Tuning a nanobody against a GIY-YIG nuclease superfamily protein

The starting design is a nanobody that lies against a largely helical patch of its target, a GIY-YIG nuclease superfamily protein from the Rhizobium/Agrobacterium group.

Target sequence: MSGFVYMMSDKPRGVIYTGVTSDLQARVWEHRNAVQKGYTEKYKAKNLVWFETHPNIVLAIQREKSLKRYMREWKIRLVEELNPTWLDLFERIHEVKNAYVPHENTLASGDYN

Starting nanobody: ELQLVESGGGLVQAGGSLTVSCAASGRTVSLLLMGWSRQAPGKERELVAVIDSLGYIIYADTVKGRFTISRDNAKNTLYLQMNSLKPEDTAMYYCAAEDEATDDQYYWGQGTQVTVSG

This is the structural model for those sequences.
């Protein structure tokens, strides 16, 4: 079962909410329609500005926990590398590709880009 | 307690290369969210590079293609290899780490000065 880590925002360089789900389209739709009270409802963070596809939900949960610890500037850089203008990606979920690929040598130290 | 000590800074001519190091003690670098930031006089601190415990890497646009972040687990050290240096890269370079075991606090080194002349 694939997993998705995603970020919601209200405007370019605005608030950032980080979440994880097994069904990105359904979960983002809930955010956009304020089905649940919470951070994204409170701060009107209804735009999907970034997401990352993982082979399974366990890896996505590990990634989401890590991303929640990132400094704000690091999260902004992550968004802008994929989506420099902070467009709402909701209608383009099936067209945007951003799969997580281990860059650093998890087996040994080394240089990855 | 996690401690970070930067070293390897110095004076280098434009177009040259330099590697700065961040030796960690108290925790294993492969388990940490780590990165490099820099601050030039009169400017805000800015991101240079990040590597997380899952191996994901981020670079600032201004250094991508020229700088490489890496870890050496045997030496418990984080590196920043800087190539094609420009005067605009002149700054104090800080190592930072977040350790989930110590409840979301960021640890910072004292910094190492990199000065690019030319």
């Amino acid at each position: 079962m694939s997993g998705f880590v995603y970020m919601m925002s209200d405007k370019p360089r605005g608030v950032i909410y980080t979440g994880v789900t097994s069904d990105l389209q359904a979960r983002v739709w809930e955010h956009r329609n304020a089905v649940q009270k919470g951070y994204t409802e409170k701060y009107k963070a209804k735009n999907l500005v970034w997401f990352e596809t993982h082979p399974n939900i366990v890896l996505a949960i590990q990634r989401e926990k890590s991303l929640k610890r990132y400094m704000r500037e690091w999260k902004i850089r992550l968004v802008e590398e994929l989506n420099p203008t902070w467009l709402d990606l909701f209608e383009r979920i099936h067209e945007v590709k951003n799969a997580y690929v281990p860059h650093e040598n998890t087996l040994a130290s080394g240089d990855y880009n | 307690e996690l401690q970070l000590v930067e070293s390897g800074g110095g004076l280098v001519q434009a177009g040259g290369s330099l590697t700065v190091s961040c030796a960690a003690s108290g925790r294993t670098v492969s388990l940490l969210l780590m990165g490099w930031s820099r601050q030039a006089p009169g400017k805000e601190r800015e991101l240079v590079a990040v590597i997380d415990s899952l191996g994901y890497i981020i670079y600032a646009d201004t250094v991508k293609g020229r700088f490489t972040i890496s870890r050496d687990n045997a030496k418990n050290t984080l590196y920043l290899q800087m190539n094609s240096l420009k005067p605009e890269d002149t700054a104090m370079y800080y190592c930072a780490a977040e350790d989930e075991a110590t409840d979301d606090q960021y640890y910072w080194g004292q910094g190492t000065q990199v000065t690019v002349s030319g």

Numbering runs sequentially along each chain, not by an antibody scheme. Binder Leu33, Leu47, Val50 and Tyr106 gather around target Trp74, while binder Asp52, Asp61 and Glu98 form salt bridges with target Arg63, Arg77 and Arg69, respectively. All structures and binding effects here come from prediction, not measurement. Each step mutates the incumbent, the best binder so far.

1. Problem: Does Ile57→Gln help or hurt? This CDR2 isoleucine rests against target His103 and Tyr112. Solution: It hurts predicted binding, so the starting design stays. No reliable pose emerges, but a polar amide may be a poor substitute for hydrocarbon beside these rings.

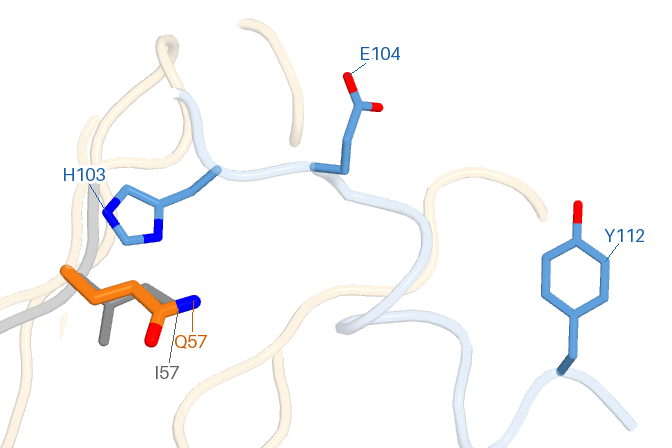
Ile57→Gln near target His103, Glu104 and Tyr112, with the old side chain gray, the new one orange and target residues blue. Each close-up shows one of several predicted models, with close polar atoms joined by dashes; the text goes by what most predictions agree on, which may be fewer bonds.

2. Problem: Is the target predicted to be bound less tightly after Leu33→Trp? This CDR1 leucine touches target Arg69, Tyr70 and Trp74. Solution: Yes, less tightly, by prediction. The new arrangement is uncertain, though an indole may be too bulky among three large neighbours.

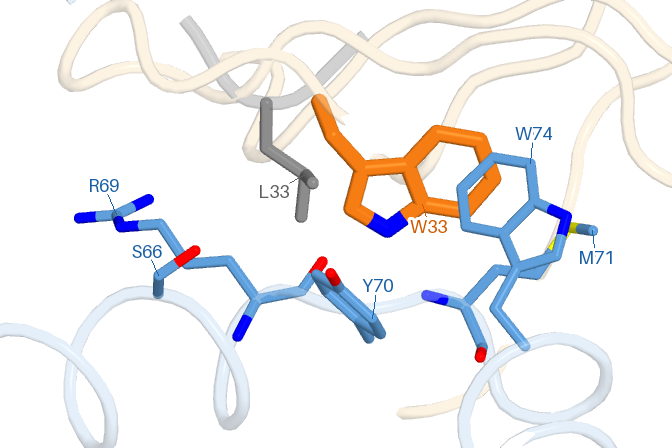
Leu33→Trp beside target Arg69, Tyr70 and Trp74.

3. Problem: Is combining Val50→Leu, Leu54→Ile and Gly55→Phe predicted to be affinity-enhancing, affinity-reducing or affinity-neutral? In CDR2, Val50 meets target Trp74, Leu54 contacts target Gln62, Arg63 and Tyr100, and Gly55 grazes target Tyr100 and His103. Solution: Affinity-reducing, as modelled. Added bulk may crowd the loop, but there is no trustworthy structure, and no single mutation can be blamed.

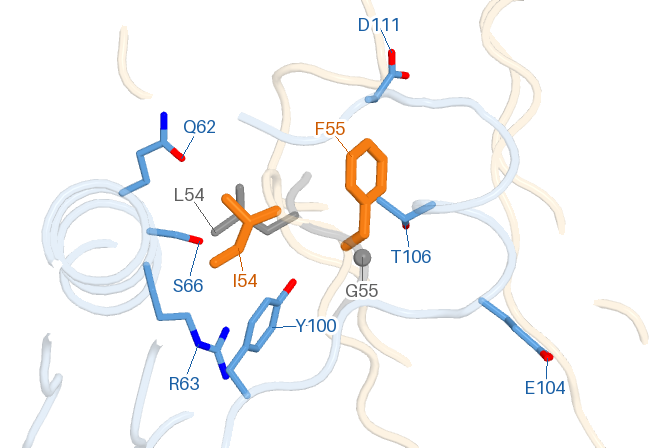
Leu54→Ile and Gly55→Phe near target Gln62, Arg63 and Tyr100.

4. Problem: How does Ile58→Leu compare with the incumbent? This CDR2 isoleucine lies against target Tyr70, Arg77 and Leu78. Solution: It is predicted to outperform it by far, and becomes the incumbent. The pose shifts: Leu58 keeps target Arg77 and Leu78 and reaches Trp74, while binder Val50 picks up target Tyr70. Moving the side chain's branch one carbon outward probably improves the fit without sacrificing hydrophobicity.

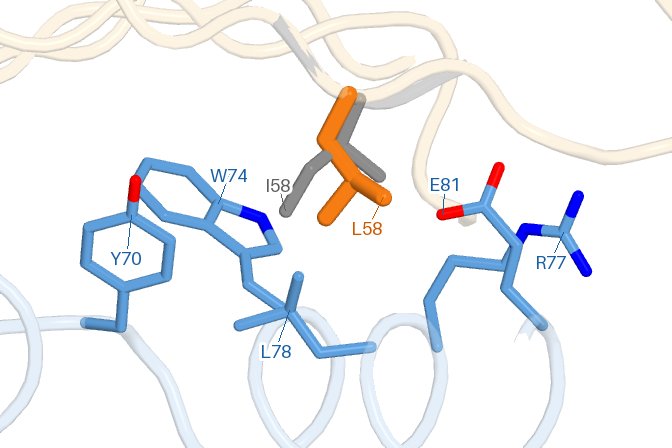
Ile58→Leu among target Tyr70, Trp74, Arg77 and Leu78.

5. Problem: Do Val50→Thr, Tyr56→Ile and Leu58→Asp together help or hurt? Val50 touches target Tyr70 and Trp74; Tyr56 meets target His54, Arg63 and Tyr100; Leu58 covers target Trp74, Arg77 and Leu78. Solution: They hurt predicted binding badly, leaving no dependable pose. Putting a hydroxyl and a charge against greasy surface is plausibly costly, although the lost aromatic ring may also matter.

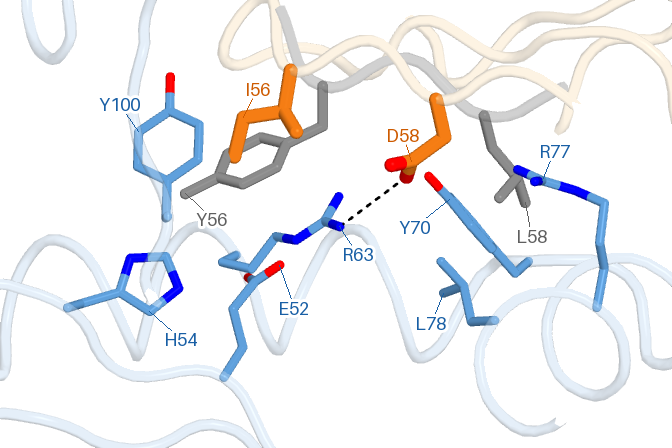
Tyr56→Ile and Leu58→Asp near target Arg63, Arg77, Leu78 and Tyr100.

6. Problem: Is the target expected to be bound less tightly after Asp52→Leu? This CDR2 aspartate pairs with target Arg63 and hydrogen-bonds to target Ser66 and Tyr70. Solution: Yes, far less tightly, according to the prediction. Its placement is unresolved, but leucine can supply neither the charge nor the hydrogen bonds, which likely explains the loss.

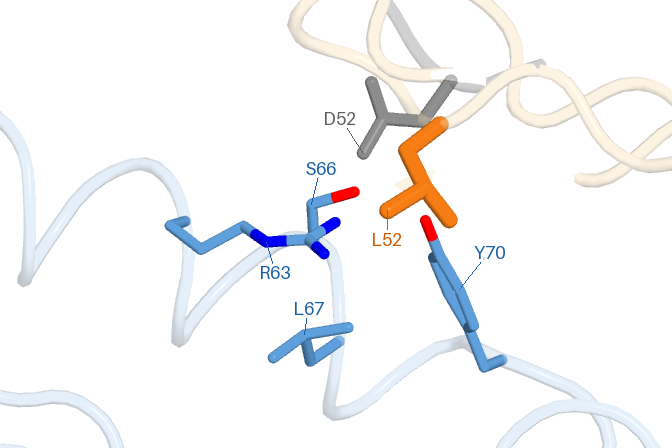
Asp52→Leu, overlaid on the earlier design's pose, beside target Arg63, Ser66 and Tyr70.

7. Problem: Is Gly35→Val modelled as affinity-enhancing, affinity-reducing or affinity-neutral? This CDR1 glycine only brushes target Trp74. Solution: Strongly affinity-reducing, as computed. No convincing complex results; perhaps there is too little room here for a branched side chain.

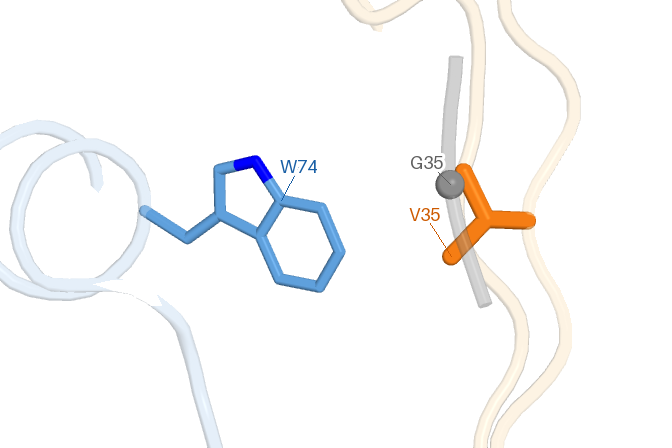
Gly35→Val beside target Trp74.

8. Problem: How does Val50→Met fare against the incumbent? The valine sits against target Tyr70 and Trp74. Solution: It is expected to underperform by a wide margin. The binder finds no clear seat, possibly because a longer side chain holds it away from those rings.

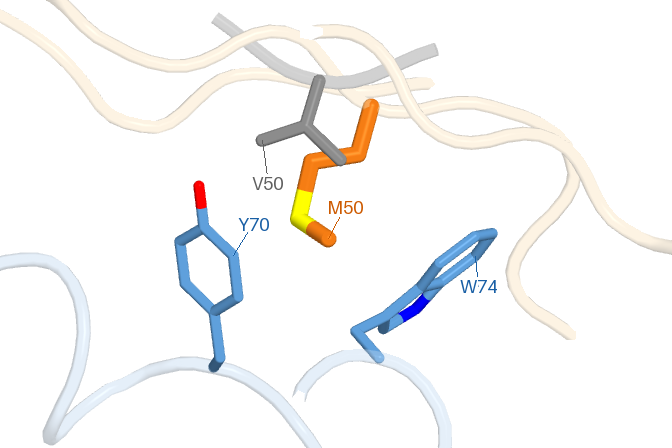
Val50→Met beside target Tyr70 and Trp74.

9. Problem: Do Leu54→Met, Ile57→Ser and Glu100→Gln help or hurt? Leu54 touches target Gln62 and Arg63; Ile57 meets target His103 and makes a backbone hydrogen bond to target Tyr100; Glu100, in CDR3, leans on target Arg69. Solution: They hurt greatly in the prediction. With the geometry uncertain, reduced packing and lost charge near an arginine are only candidate causes.

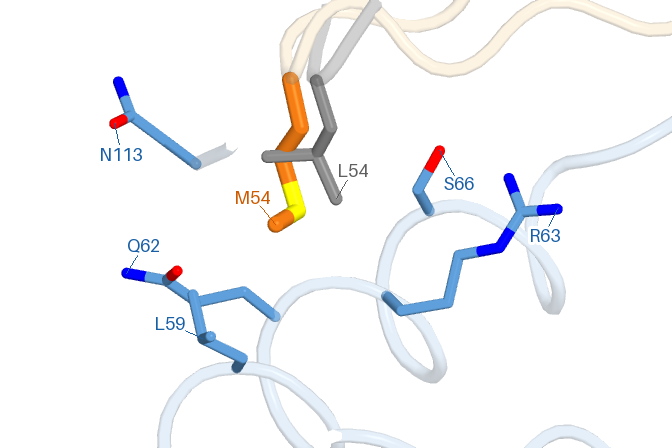
Leu54→Met near target Leu59, Gln62 and Arg63.

10. Problem: Will predicted binding be looser after Gly55→Thr, Ile57→Tyr and Tyr106→Glu? Gly55 shares a backbone hydrogen bond with target His103, and Ile57 contacts target Tyr100 and His103. In CDR3, Tyr106 lies on target Met71 and Trp74 and hydrogen-bonds to the target backbone at Arg69 and Met71. Solution: Yes, much looser, by prediction, with no credible pose. Replacing an aromatic ring with a charge beside target Trp74 is a reasonable suspect, but that change is not isolated.

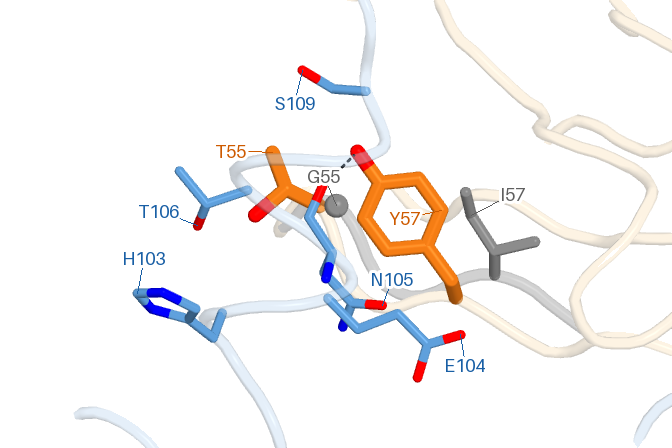
Ile57→Tyr and Gly55→Thr near target His103, Glu104 and Asn105.

11. Problem: Do Leu31→Asp, Leu54→Asn and Glu100→Asp enhance, reduce or preserve computed affinity? Leu31, in CDR1, has no lasting target contact; Leu54 touches target Gln62 and Arg63, and Glu100 target Arg69. Solution: They sharply reduce predicted affinity. The new contacts cannot be trusted, and the cost could come from making either leucine position polar or from shortening the acid.

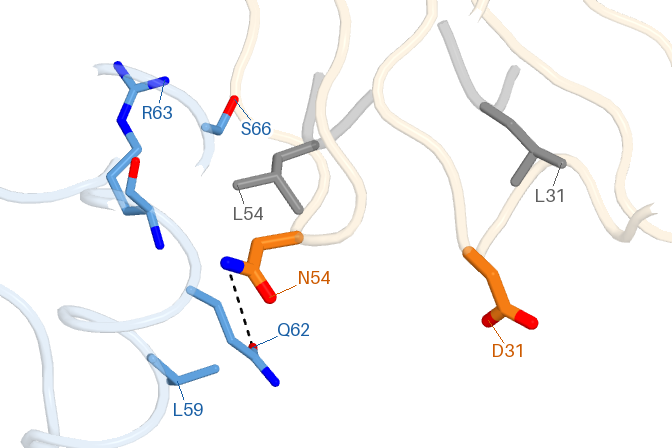
Leu54→Asn and Leu31→Asp with target Gln62, Arg63 and Ser66.

12. Problem: How does Leu58→His compare with the incumbent? The leucine nestles against target Trp74, Arg77 and Leu78. Solution: It is predicted to fall far short. His58 keeps target Leu78 and hydrogen-bonds to target Glu81, but the pose shifts. Binder Ser37 and Arg45 gain polar contacts, while binder Leu47 loses target Glu73 and binder Asp52 loses its salt bridge. The new bonds apparently cannot repay the disrupted fit.

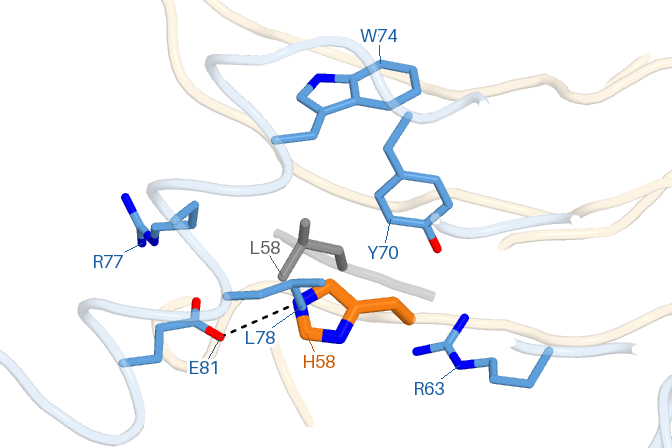
Leu58→His among target Trp74, Arg77, Leu78 and Glu81.

13. Problem: Does Ala96→Val help or hurt? This alanine, at the base of CDR3, scarcely reaches target Met71. Solution: It helps predicted binding and joins Leu58 in the incumbent. Val96 meets target Trp74 as the pose adjusts, and binder Val50 leaves target Tyr70. A little extra hydrocarbon probably fills space beside the indole.

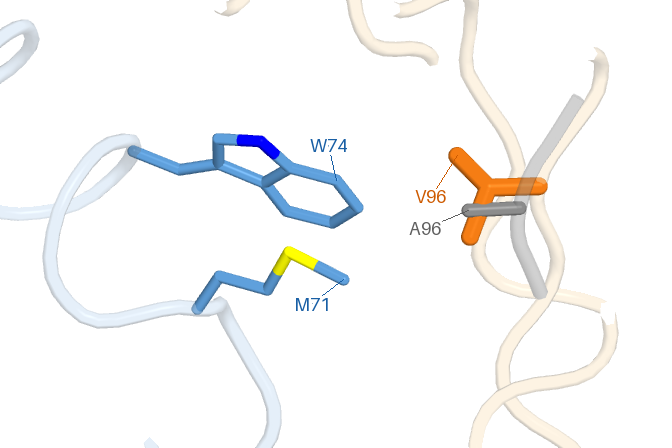
Ala96→Val beside target Met71 and Trp74.

14. Problem: Is the target predicted to be held less tightly after Leu33→Trp, Gly55→Gln and Tyr56→Trp? Leu33 contacts target Arg69, Tyr70 and Trp74; Gly55 skims target His103; Tyr56 rests on target Arg63 and Tyr100. Solution: Yes, far less tightly, as modelled. No pose is well defined. All three side chains grow, suggesting crowding, and Trp33 is already unfavorable alone in step 2.

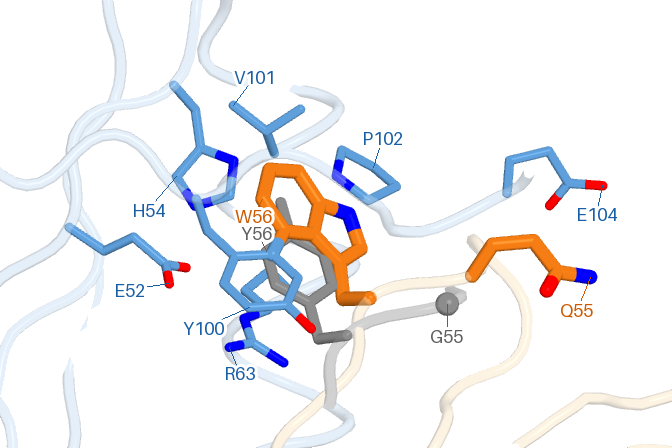
Tyr56→Trp and Gly55→Gln near target His54, Arg63 and Tyr100.

15. Problem: Is Glu98→Asp expected to be affinity-enhancing, affinity-reducing or affinity-neutral? This CDR3 glutamate lies along target Arg69 and forms a salt bridge with it. Solution: Roughly affinity-neutral in the prediction, so the incumbent stays. Asp98 preserves both interactions, which probably explains the tie. New contacts from binder Ile51, Gly55 and Arg71 to target Glu104 bring no evident net benefit.

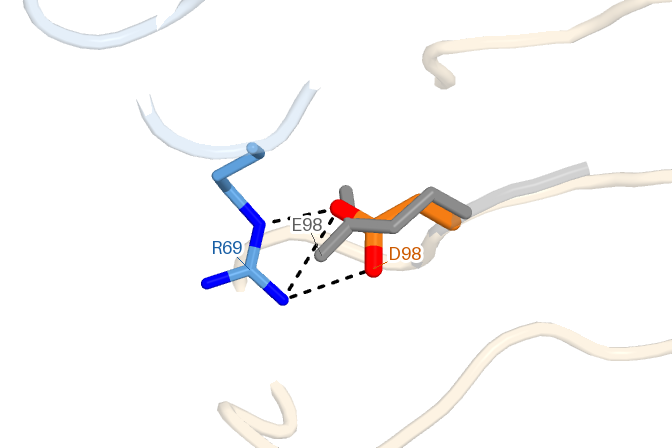
Glu98→Asp beside target Arg69.

16. Problem: How do Ile51→Ser, Val96→Ala and Glu98→Leu together compare with the incumbent? Ile51, in CDR2, has no persistent target contact; Val96 touches target Trp74; Glu98 pairs with target Arg69. Solution: They are predicted to outperform it, and all three are carried forward. Ser51 stays off the target, Ala96 again grazes target Met71, and Leu98 lies against target Arg69 without a salt bridge. Binder Glu100 gains a hydrogen bond to target Ser66 and a backbone one to target Arg69, while binder Asp52 and Tyr106 lose theirs to target Ser66 and Met71, respectively. CDR3 may sit better overall, but no single mutation earns the credit.

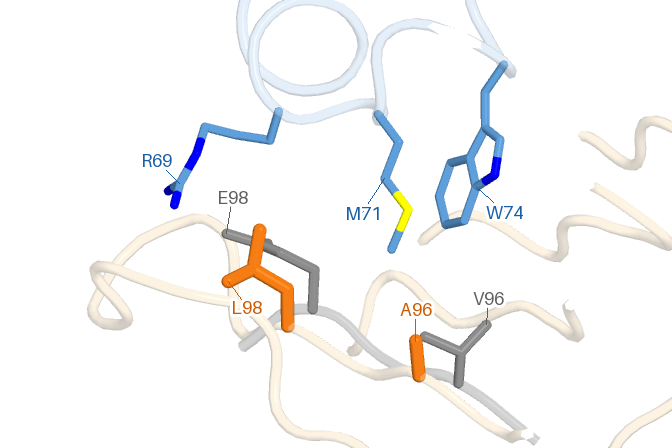
Glu98→Leu and Val96→Ala near target Arg69, Met71 and Trp74.

17. Problem: Does Ala96→Met help or hurt? The restored alanine makes only glancing contact with target Met71. Solution: It hurts predicted binding severely. Met96 reaches target Trp74, as valine does, but binder Leu33 loses target Arg69. The longer chain may overfill a space that accommodates valine, although the two are tried in different backgrounds.

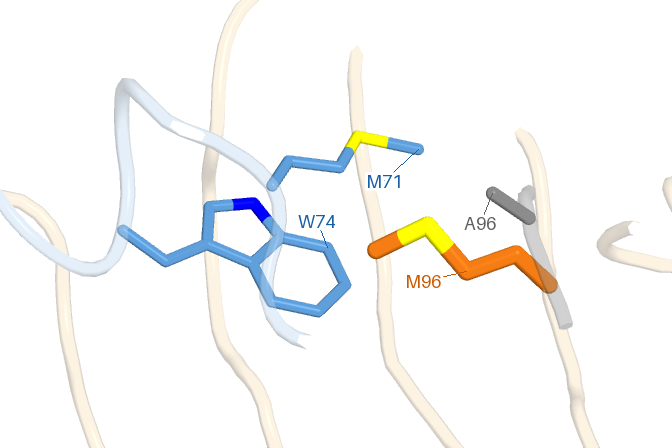
Ala96→Met beside target Met71 and Trp74.

18. Problem: Is the target expected to be bound less tightly after Gly55→Lys? The glycine lightly touches target His103. Solution: No, about equally tightly, by prediction, and the incumbent stays. Lys55 finds no consistent target partner, so it probably faces solvent.

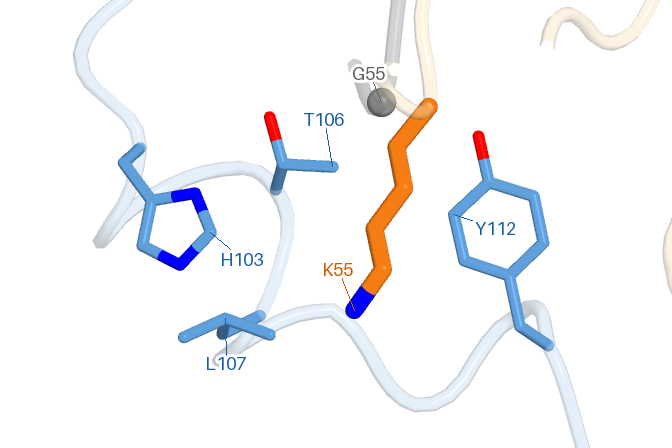
Gly55→Lys with target His103, Thr106, Leu107 and Tyr112.

The best design overall comes from step 16 and carries Ile51→Ser, Ile58→Leu and Glu98→Leu. Its interface is confidently modelled, and it is predicted to bind far better than the start.

Final nanobody: ELQLVESGGGLVQAGGSLTVSCAASGRTVSLLLMGWSRQAPGKERELVAVSDSLGYILYADTVKGRFTISRDNAKNTLYLQMNSLKPEDTAMYYCAALDEATDDQYYWGQGTQVTVSG

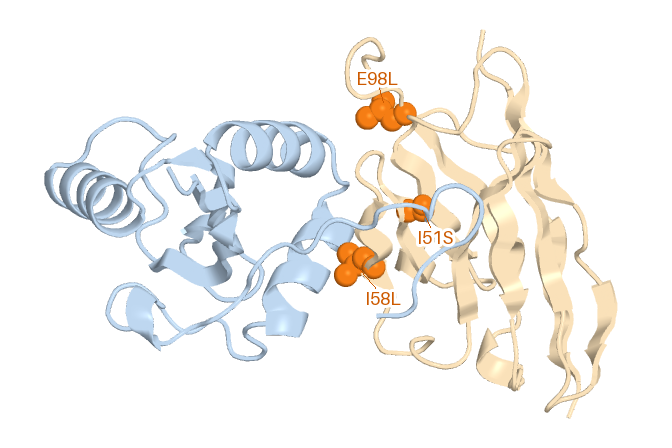
The whole final complex, with the target pale blue, the binder pale orange and side chains that differ from the start as orange spheres.

The predictions favor a closely fitted hydrophobic surface around target Trp74, built from binder Leu33, Leu47, Val50, Leu58 and Tyr106. Shape matters as much as chemistry: at binder position 58, leucine far surpasses both isoleucine and histidine. Nearby, the binder does best with glycine at 35 and alanine or valine at 96.

Around this core, the models favor binder Asp52 facing target Arg63 and Tyr70. They also retain binder Leu54 and Tyr56 against target Arg63, and salt bridges from binder Asp61 and Lys64 to target Arg77 and Glu81, though those bridges go untested. Binder position 98 can meet target Arg69 with either acid or, in the final combination, leucine, and position 55 tolerates lysine. The predictions argue against tryptophan at binder position 33, methionine at 50 or 96, glutamine at 57, a hydrophobe in place of Asp52, and trading the packing of Leu58 for polar contacts.